# A minibinder against Brevundimonas VirB7

The binder covers a surface of loops, strands and helices on VirB7, a putative type IV secretion lipoprotein from an unclassified Brevundimonas. Aromatic and other nonpolar side chains lie here among many acidic ones. All structures and binding effects described are computed, not measured.

Target sequence: MRKILMPAVAALALAACSPAPEPSGAPGASATAAPAPATPEAFVRSLYGEGDMPGGPAERIEERTIWSARTRALLAESDRLTHEGDVGFFEAHPICDCQDGTPVLQSVTATSTGPDSADVAVVQGFAEPGNAVHRKTYNLVLEDGQWRIDDQHYESMGQFPYEPMVRRLTVWISEAKADPAT

Starting binder: PSPKEIIQKQFKKLYNKFLPMTKSGAPPSRSEIRKIRKSFRKSMKAFIKKHFPPEEQKAALFYFYYMFSYITFYIYKRRGKGRKRRKRKRQ

Co-folded model of the target and the binder:
Amino acid sequence: MRKILMPAVAALALAACSPAPEPSGAPGASATAAPAPATPEAFVRSLYGEGDMPGGPAERIEERTIWSARTRALLAESDRLTHEGDVGFFEAHPICDCQDGTPVLQSVTATSTGPDSADVAVVQGFAEPGNAVHRKTYNLVLEDGQWRIDDQHYESMGQFPYEPMVRRLTVWISEAKADPAT
Amino acid sequence: PSPKEIIQKQFKKLYNKFLPMTKSGAPPSRSEIRKIRKSFRKSMKAFIKKHFPPEEQKAALFYFYYMFSYITFYIYKRRGKGRKRRKRKRQ
């Protein structure tokens, strides 16, 4: 059984053309990269598709190309600071913010915040009956023609202020560097 | 009260119970944080099993784990304030 990882062309879609909300026109799915989502909304919807399942070909969620360059660098630093057997920065899956379950998008609302930036608010439910409804906003940037997650803002849970993801990540890194336990 | 509200209240209670372990003057090690998290998780899961009907337990578990994913950050945030105060102490 031979393990050959073939690199695929990652991005062929033109960002200047917003194709209609239909899927990619290039169906060579498993052997080639899908066209990059042309809109902030399409990008966020792709995060919840079958290609984002745990245990896929991506080794770690923090190493995936869904993050902006600056956020991916911070996630890589947090990974370097995480000892074997310890919990890293992501204590839940960073897309669903969940431990388990089948997330289902109930709504997606994109707002442009600049020529190369957008906020995408989502309402997430779950396929499993009697599960929660979860809300957050993805802060997206356009890098090299590709939409990327730069930060996330969360719904607060009562008295617990949920700081944006990058703020929490920066604090986490600072405290992990100060931890003498290694 | 909703599962979300019940979980928020119980989470705060358990957080306050375990927070003194992080105020000892020395910041907790990663091993101590792991022990705090384990005790917190055990107590909350038992609470959910005891106090929620089965049809509400999935929502209760989500709200717990959502808040729980930030417990390390809350511990670190308090440690950082304590260390900054000690570090500013005049030499």
């Amino acid at each position: 059984m031979r393990k050959i990882l073939m690199p695929a062309v990652a991005a062929l879609a033109l960002a200047a053309c917003s194709p209609a909300p239909e899927p990619s026109g290039a169906p060579g799915a498993s052997a080639t990269a899908a066209p990059a989502p042309a809109t902030p909304e399409a990008f966020v919807r792709s995060l919840y598709g079958e290609g984002d399942m745990p245990g896929g070909p991506a080794e770690r969620i923090e190493e995936r190309t869904i993050w902006s360059a600056r956020t991916r660098a911070l996630l890589a630093e947090s990974d370097r600071l995480t000892h074997e057997g310890d919990v890293g920065f992501f204590e839940a899956h960073p897309i669903c913010d969940c431990q388990d379950g089948t997330p289902v998008l109930q709504s997606v609302t994109a707002t442009s915040t600049g020529p190369d930036s957008a906020d995408v608010a989502v309402v997430q439910g779950f396929a499993e009956p009697g599960n929660a409804v979860h809300r957050k906003t993805y802060n997206l940037v356009l890098e090299d023609g590709q939409w990327r997650i730069d930060d996330q803002h969360y719904e607060s849970m009562g008295q617990f202020p949920y700081e944006p993801m990058v703020r929490r990540l920066t604090v986490w890194i600072s405290e992990a560097k100060a931890d003498p336990a290694t | 009260p909703s599962p979300k509200e019940i979980i928020q209240k119980q989470f705060k209670k358990l957080y306050n119970k375990f927070l003194p372990m992080t105020k000892s003057g020395a910041p907790p090690s990663r091993s101590e944080i792991r022990k705090i998290r384990k005790s917190f998780r055990k107590s909350m899961k038992a609470f959910i099993k005891k106090h929620f009907p089965p049809e509400e337990q999935k929502a209760a578990l989500f709200y717990f784990y959502y808040m729980f994913s930030y417990i390390t950050f809350y511990i670190y945030k308090r440690r950082g304030k304590g260390r900054k105060r000690r570090k500013r102490k005049r030499q």

Each candidate is compared with the parent sequence, the best design up to that point. Replacements are always in the binder, and the residues they contact are the target's.

## The third helix and its flanks

The first candidate is Y66F/F73L. Binder Tyr66 lies among the target's Asp97, His134, Tyr154, Met157 and Tyr162 and hydrogen-bonds to the Glu155 backbone, while Phe73 rests against Glu163, Arg168 and Val171. The pair is predicted to be strongly deleterious. Both new residues keep those neighbors, but Phe66 lacks the hydroxyl for the backbone bond. That loss or leucine's smaller surface could be responsible.

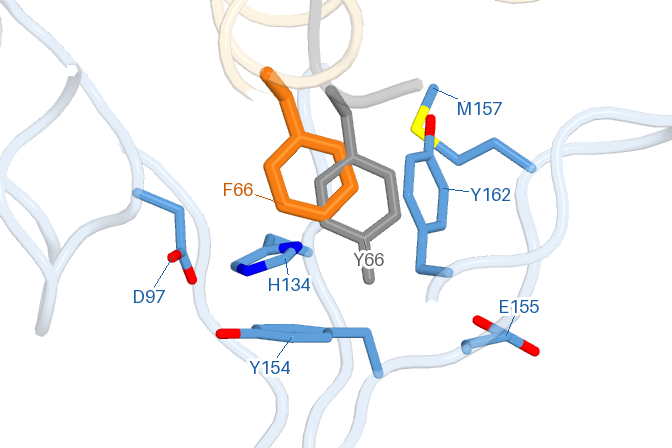
Y66F beside target His134, Tyr154 and Glu155, with the old side chain gray, the new one orange and target residues blue. Here and below, any dashes link polar atoms that lie close in one sampled model; some don't hold up in repeat predictions, and the text doesn't count them.

Q8E/P27L alters Gln8, which touches target Met157, and Pro27, a loop residue without a lasting contact. The prediction is very harmful, and the binder cannot be placed reliably. Added negative charge may suit this acidic surface poorly, or the loop may need proline's rigidity.

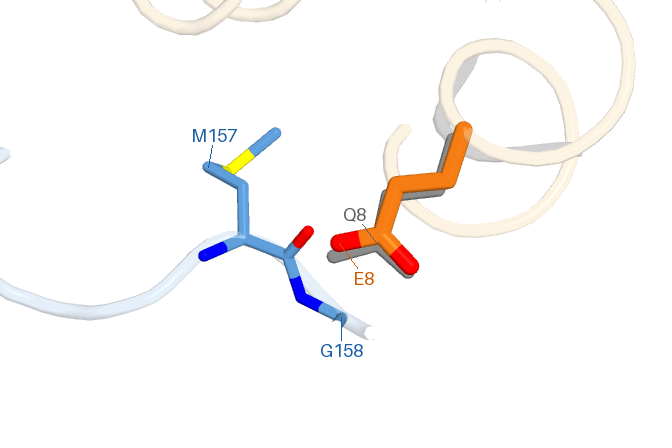
Q8E near target Met157 and Gly158, with the variant overlaid on the parent's pose.

## The acidic edge

In R30M/R34L/F68H, the outgoing Arg30 forms a salt bridge with target Asp179 and hydrogen bonds with His83 and the Leu81 and Ala176 backbones. Arg34 pairs with Asp86, and Phe68 grazes Glu91. This set is predicted to be severely deleterious. No dependable binding mode emerges, plausibly because methionine and leucine cannot supply the arginines' polar bonds.

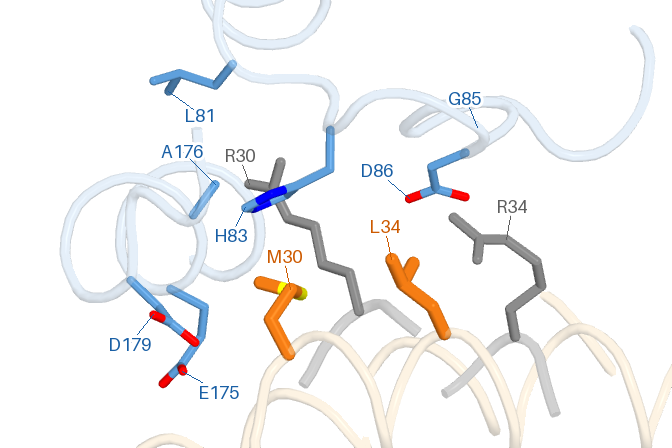
R30M and R34L with target Leu81, His83, Asp86 and Asp179.

R34H/R37F replaces the arginines paired with target Asp86 and Glu91. Modelling finds it very harmful, and the binder's placement is again uncertain. Histidine is mostly uncharged and phenylalanine is nonpolar, so the loss of charge pairing is a likely cause.

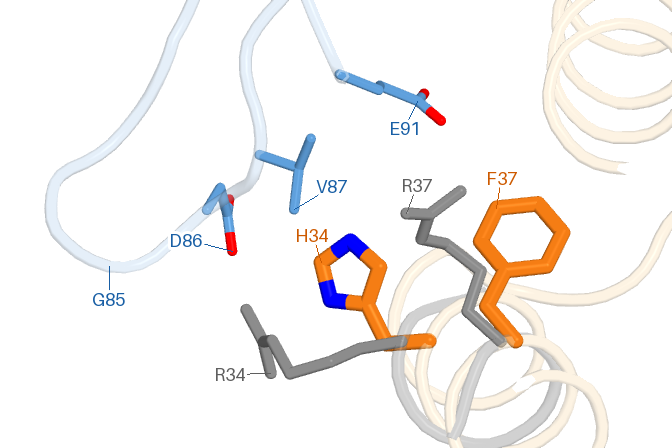
R34H and R37F near target Asp86 and Glu91, with the variant overlaid on the parent's pose.

## Around target Phe126 and Phe160

K12E/F62N changes Lys12, which contacts target Gln159 and Phe160, and Phe62, which sits among Cys98, Phe126, Ala132 and His134. A large deleterious effect is predicted. Glu12 keeps Gln159 but leaves Phe160. Asn62 bonds to the Asp100 backbone but gives up Ala132 and His134, suggesting that a small amide fills this site poorly, though the charge reversal may also matter.

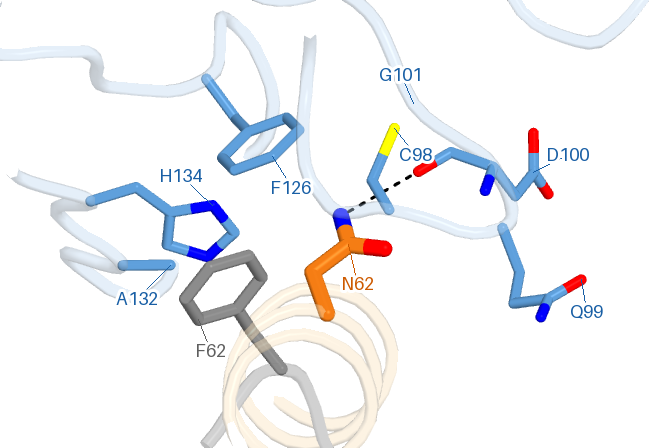
F62N among target Cys98, Asp100, Phe126, Ala132 and His134.

R37K/Y74W exchanges the arginine paired with target Glu91 and a tyrosine that leans on Phe160. The combination is predicted to be beneficial and becomes the parent sequence. Lys37 preserves the salt bridge. Trp74 extends across Phe160, Pro161 and Tyr162 and hydrogen-bonds to the Pro161 backbone. The larger ring and its NH donor probably explain the gain, although neither replacement is tested alone.

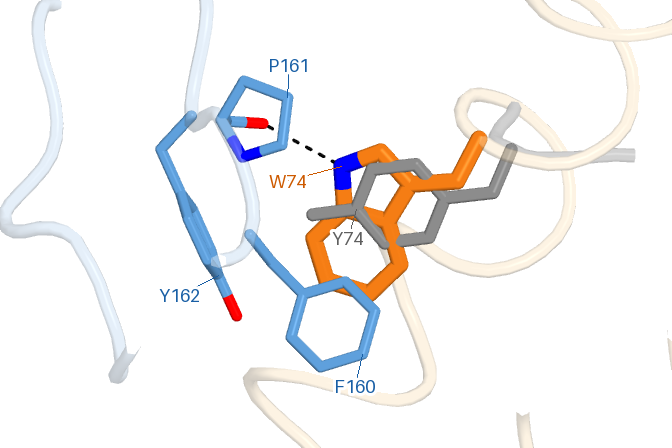
Y74W against target Phe160, Pro161 and Tyr162.

## Along the third helix

K58Q/F68Q/Y76F involves Lys58 and Phe68, which only brush target Pro129 and Glu91, and Tyr76, which lies against Trp172 and Glu175. It is predicted to be highly harmful. The binder shifts, both glutamines make only marginal contact, and Phe76 has no stable partner. The binder's Arg34 also loses its salt bridge to target Asp86. The contacts do not reveal which replacement causes the movement.

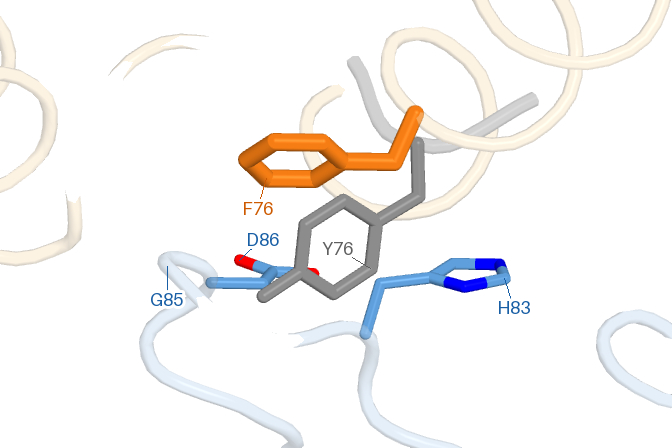
Y76F near target His83, Gly85 and Asp86, with the parent binder overlaid on the new pose.

Q8M/W74I/Y76S replaces Gln8 beside target Met157, Trp74 on the Phe160 loop, and Tyr76 beside Trp172 and Glu175. The computed effect is strongly deleterious. Met8 reaches Phe160, but Ile74 makes no sustained contact and Ser76 retains only Glu175. The smaller side chains at 74 and 76 seem unable to cover the target's aromatic surfaces.

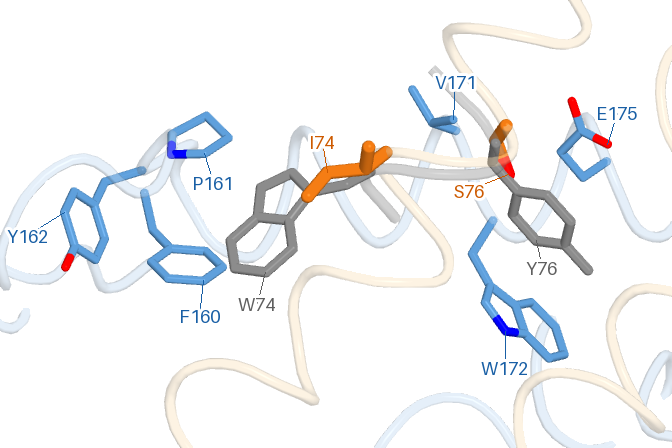
W74I and Y76S with target Phe160, Pro161, Tyr162, Trp172 and Glu175.

F68Y/F73W enlarges Phe68, at the fringe of target Glu91, and Phe73, against Glu163, Arg168 and Val171. This candidate is predicted to be harmful. Tyr68 stays peripheral, while Trp73 keeps the old neighbors and adds Arg167. The contacts do not explain the decline.

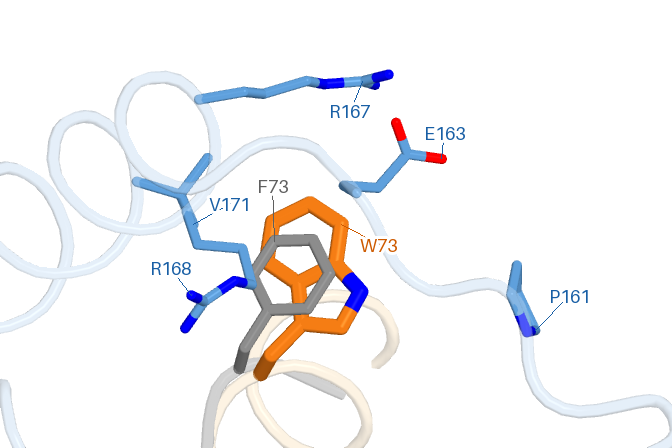
F73W beside target Glu163, Arg167, Arg168 and Val171.

F62Y/Y66F/M67N changes Phe62 in the target's Phe126 site, Tyr66 with its bond to the Glu155 backbone, and Met67 against Met157 and Phe160. The trio is predicted to be very deleterious. Tyr62 hydrogen-bonds to His134 but leaves Cys98 and Ala132, Phe66 loses the backbone bond, and Asn67 trades its nonpolar contacts for a bond to Tyr162. The new polar bonds apparently fail to repay these losses.

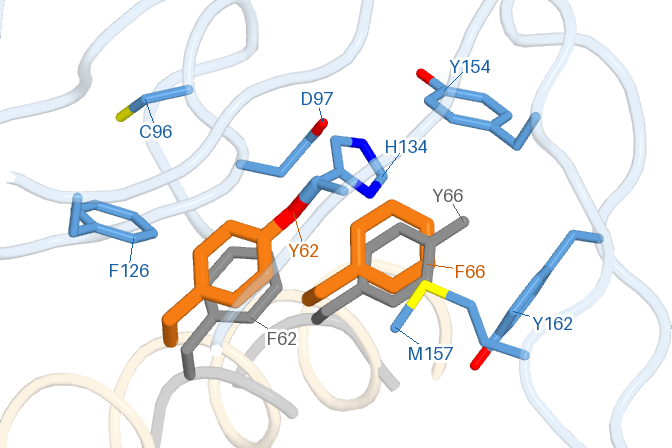
F62Y and Y66F with target Phe126, His134, Tyr154 and Tyr162.

Y63V/F73I acts on Tyr63, which touches target Ala132 and Met157 and bonds to the Val133 backbone, and on Phe73 beside Glu163, Arg168 and Val171. A strongly harmful result is predicted. The binder docks differently, with Val63 against Phe160 and Tyr162 and Ile73 against Trp172, Glu175 and Ala176. The rings may be needed to hold the original position, and β-branched residues are also less suited to helices.

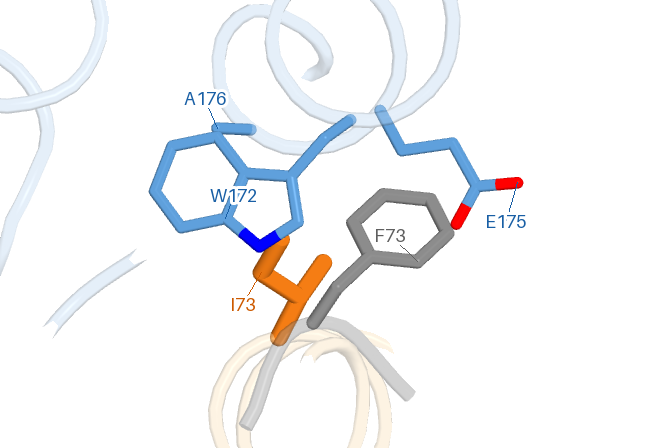
F73I near target Trp172, Glu175 and Ala176, with the parent binder overlaid on the new pose.

In K12N/Y70Q/F73Y, the old Lys12 contacts target Gln159 and Phe160. Tyr70 touches Tyr154 and Tyr162 and hydrogen-bonds to Arg168 and the Glu163 backbone, and Phe73 adjoins Glu163, Arg168 and Val171. Together these replacements are predicted to be helpful, and they carry forward into the parent sequence. Asn12 stays beside Gln159. Gln70 keeps the backbone bond and still touches Tyr162 and Arg168, while Tyr73 adds Arg167. Polar side chains may suit this charged patch, but Trp73 also reaches Arg167, so that contact alone does not explain the gain.

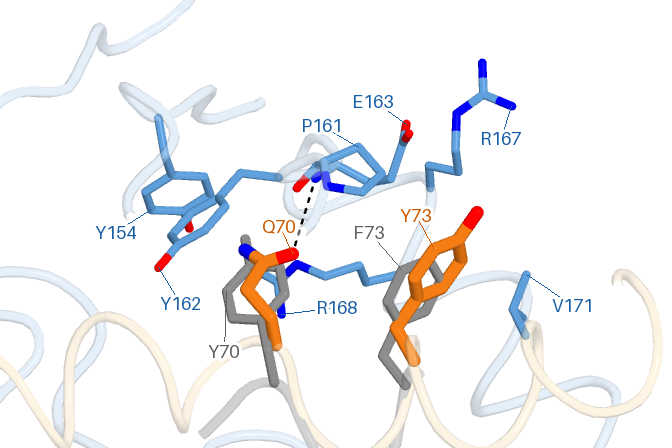
Y70Q and F73Y among target Tyr162, Glu163, Arg167, Arg168 and Val171.

## The Phe126 site and outlying positions

F62Y/F68M/G80L replaces Phe62, now among target Cys98, Gly101, Phe126, Glu128 and Ala132, along with Phe68 against Glu91 and Gly80, which has no regular partner. It is predicted to be highly deleterious. Tyr62 adds hydrogen bonds to Glu128 and the Asp100 backbone, while binder Lys58 loses its own bond to that backbone. Met68 and Leu80 only skim the target. The hydroxyl may disturb the local fit, though its effect is not isolated.

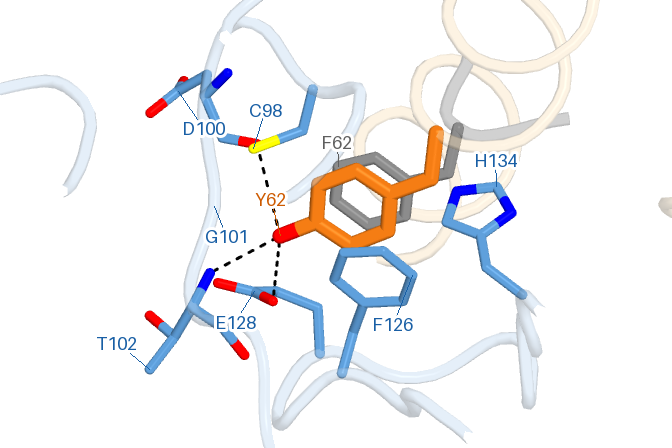
F62Y with target Cys98, Asp100, Phe126, Glu128 and His134.

F62Y/Y66P/G80L changes the same Phe62 and Gly80, plus Tyr66, which now bonds to the target's Arg135 and Glu155 backbones. The predicted effect is very harmful. Tyr62 leaves Gly101 and Glu128, and Leu80 meets Glu175. Pro66 touches only His134 and Tyr154, loses the backbone bonds and probably distorts the helix.

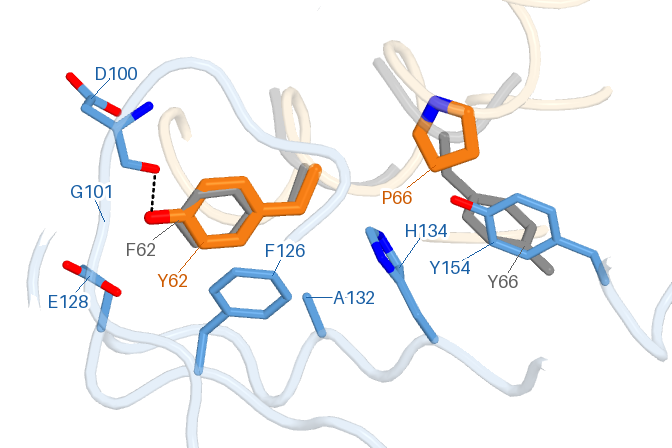
F62Y and Y66P near target Phe126, Ala132, His134 and Tyr154.

R30Y/K37S/F62K removes Arg30 from target Leu81, Ala176 and Asp179, Lys37 from Glu91, and Phe62 from the Phe126 site. This combination is predicted to be severely deleterious, and it yields no trustworthy complex. Stripping positive charge from the acidic edge and putting it in a largely nonpolar site could both contribute.

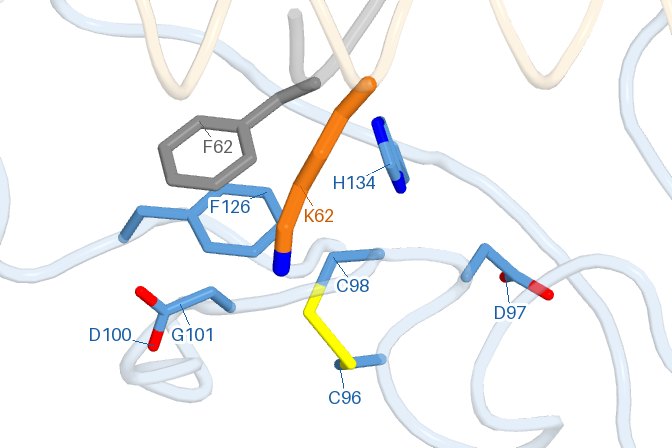
F62K near target Cys98, Asp100, Phe126 and His134, with the variant overlaid on the parent's pose.

F62Y/Y76D alters Phe62 in the Phe126 site and Tyr76, which spans target Val171, Trp172 and Glu175. Modelling marks the pair as strongly harmful. Tyr62 again leaves Gly101 and Glu128. Asp76 abandons Val171 and Trp172 and sits close to Glu175, where like charges probably repel.

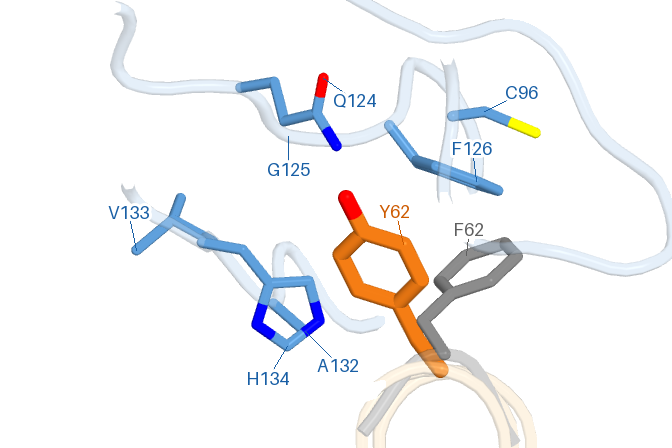
F62Y beside target Phe126, Ala132 and His134.

## The whole interface

The best design carries K12N/R37K/Y70Q/F73Y/Y74W. Its predicted binding is far better than that of the starting binder, and its interface is modelled with confidence.

Final binder: PSPKEIIQKQFNKLYNKFLPMTKSGAPPSRSEIRKIKKSFRKSMKAFIKKHFPPEEQKAALFYFYYMFSQITYWIYKRRGKGRKRRKRKRQ

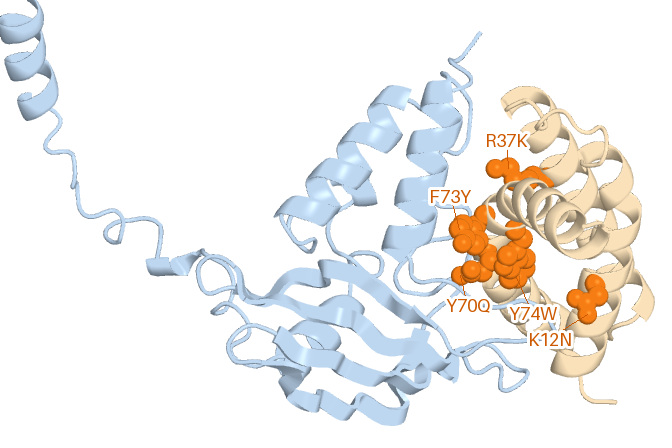
The final complex, with the target pale blue, the binder pale orange and side chains that differ from the start as orange spheres.

The predictions favor an aromatic face on the binder's third helix, though replacements are always tested in groups and individual roles remain inferences. Phenylalanine at 62 suits the target's Phe126 site, and tyrosine at 63 covers Ala132 and Met157. Tyrosine at 66 combines a ring with backbone hydrogen bonding. Tryptophan at 74 spans the Phe160 loop, and tyrosine at 76 covers Trp172. Near the target's Glu163 and Arg168, glutamine at 70 with tyrosine at 73 is favored.

Along the acidic edge, the predictions favor positive charge: arginines at 30 and 34 facing target Asp179 and Asp86, and lysine or arginine at 37 facing Glu91. They argue against neutralizing those positions, trading these aromatic rings for aliphatic side chains, replacing Phe62 even with tyrosine, putting proline at 66, or placing an acid beside the target's Glu175.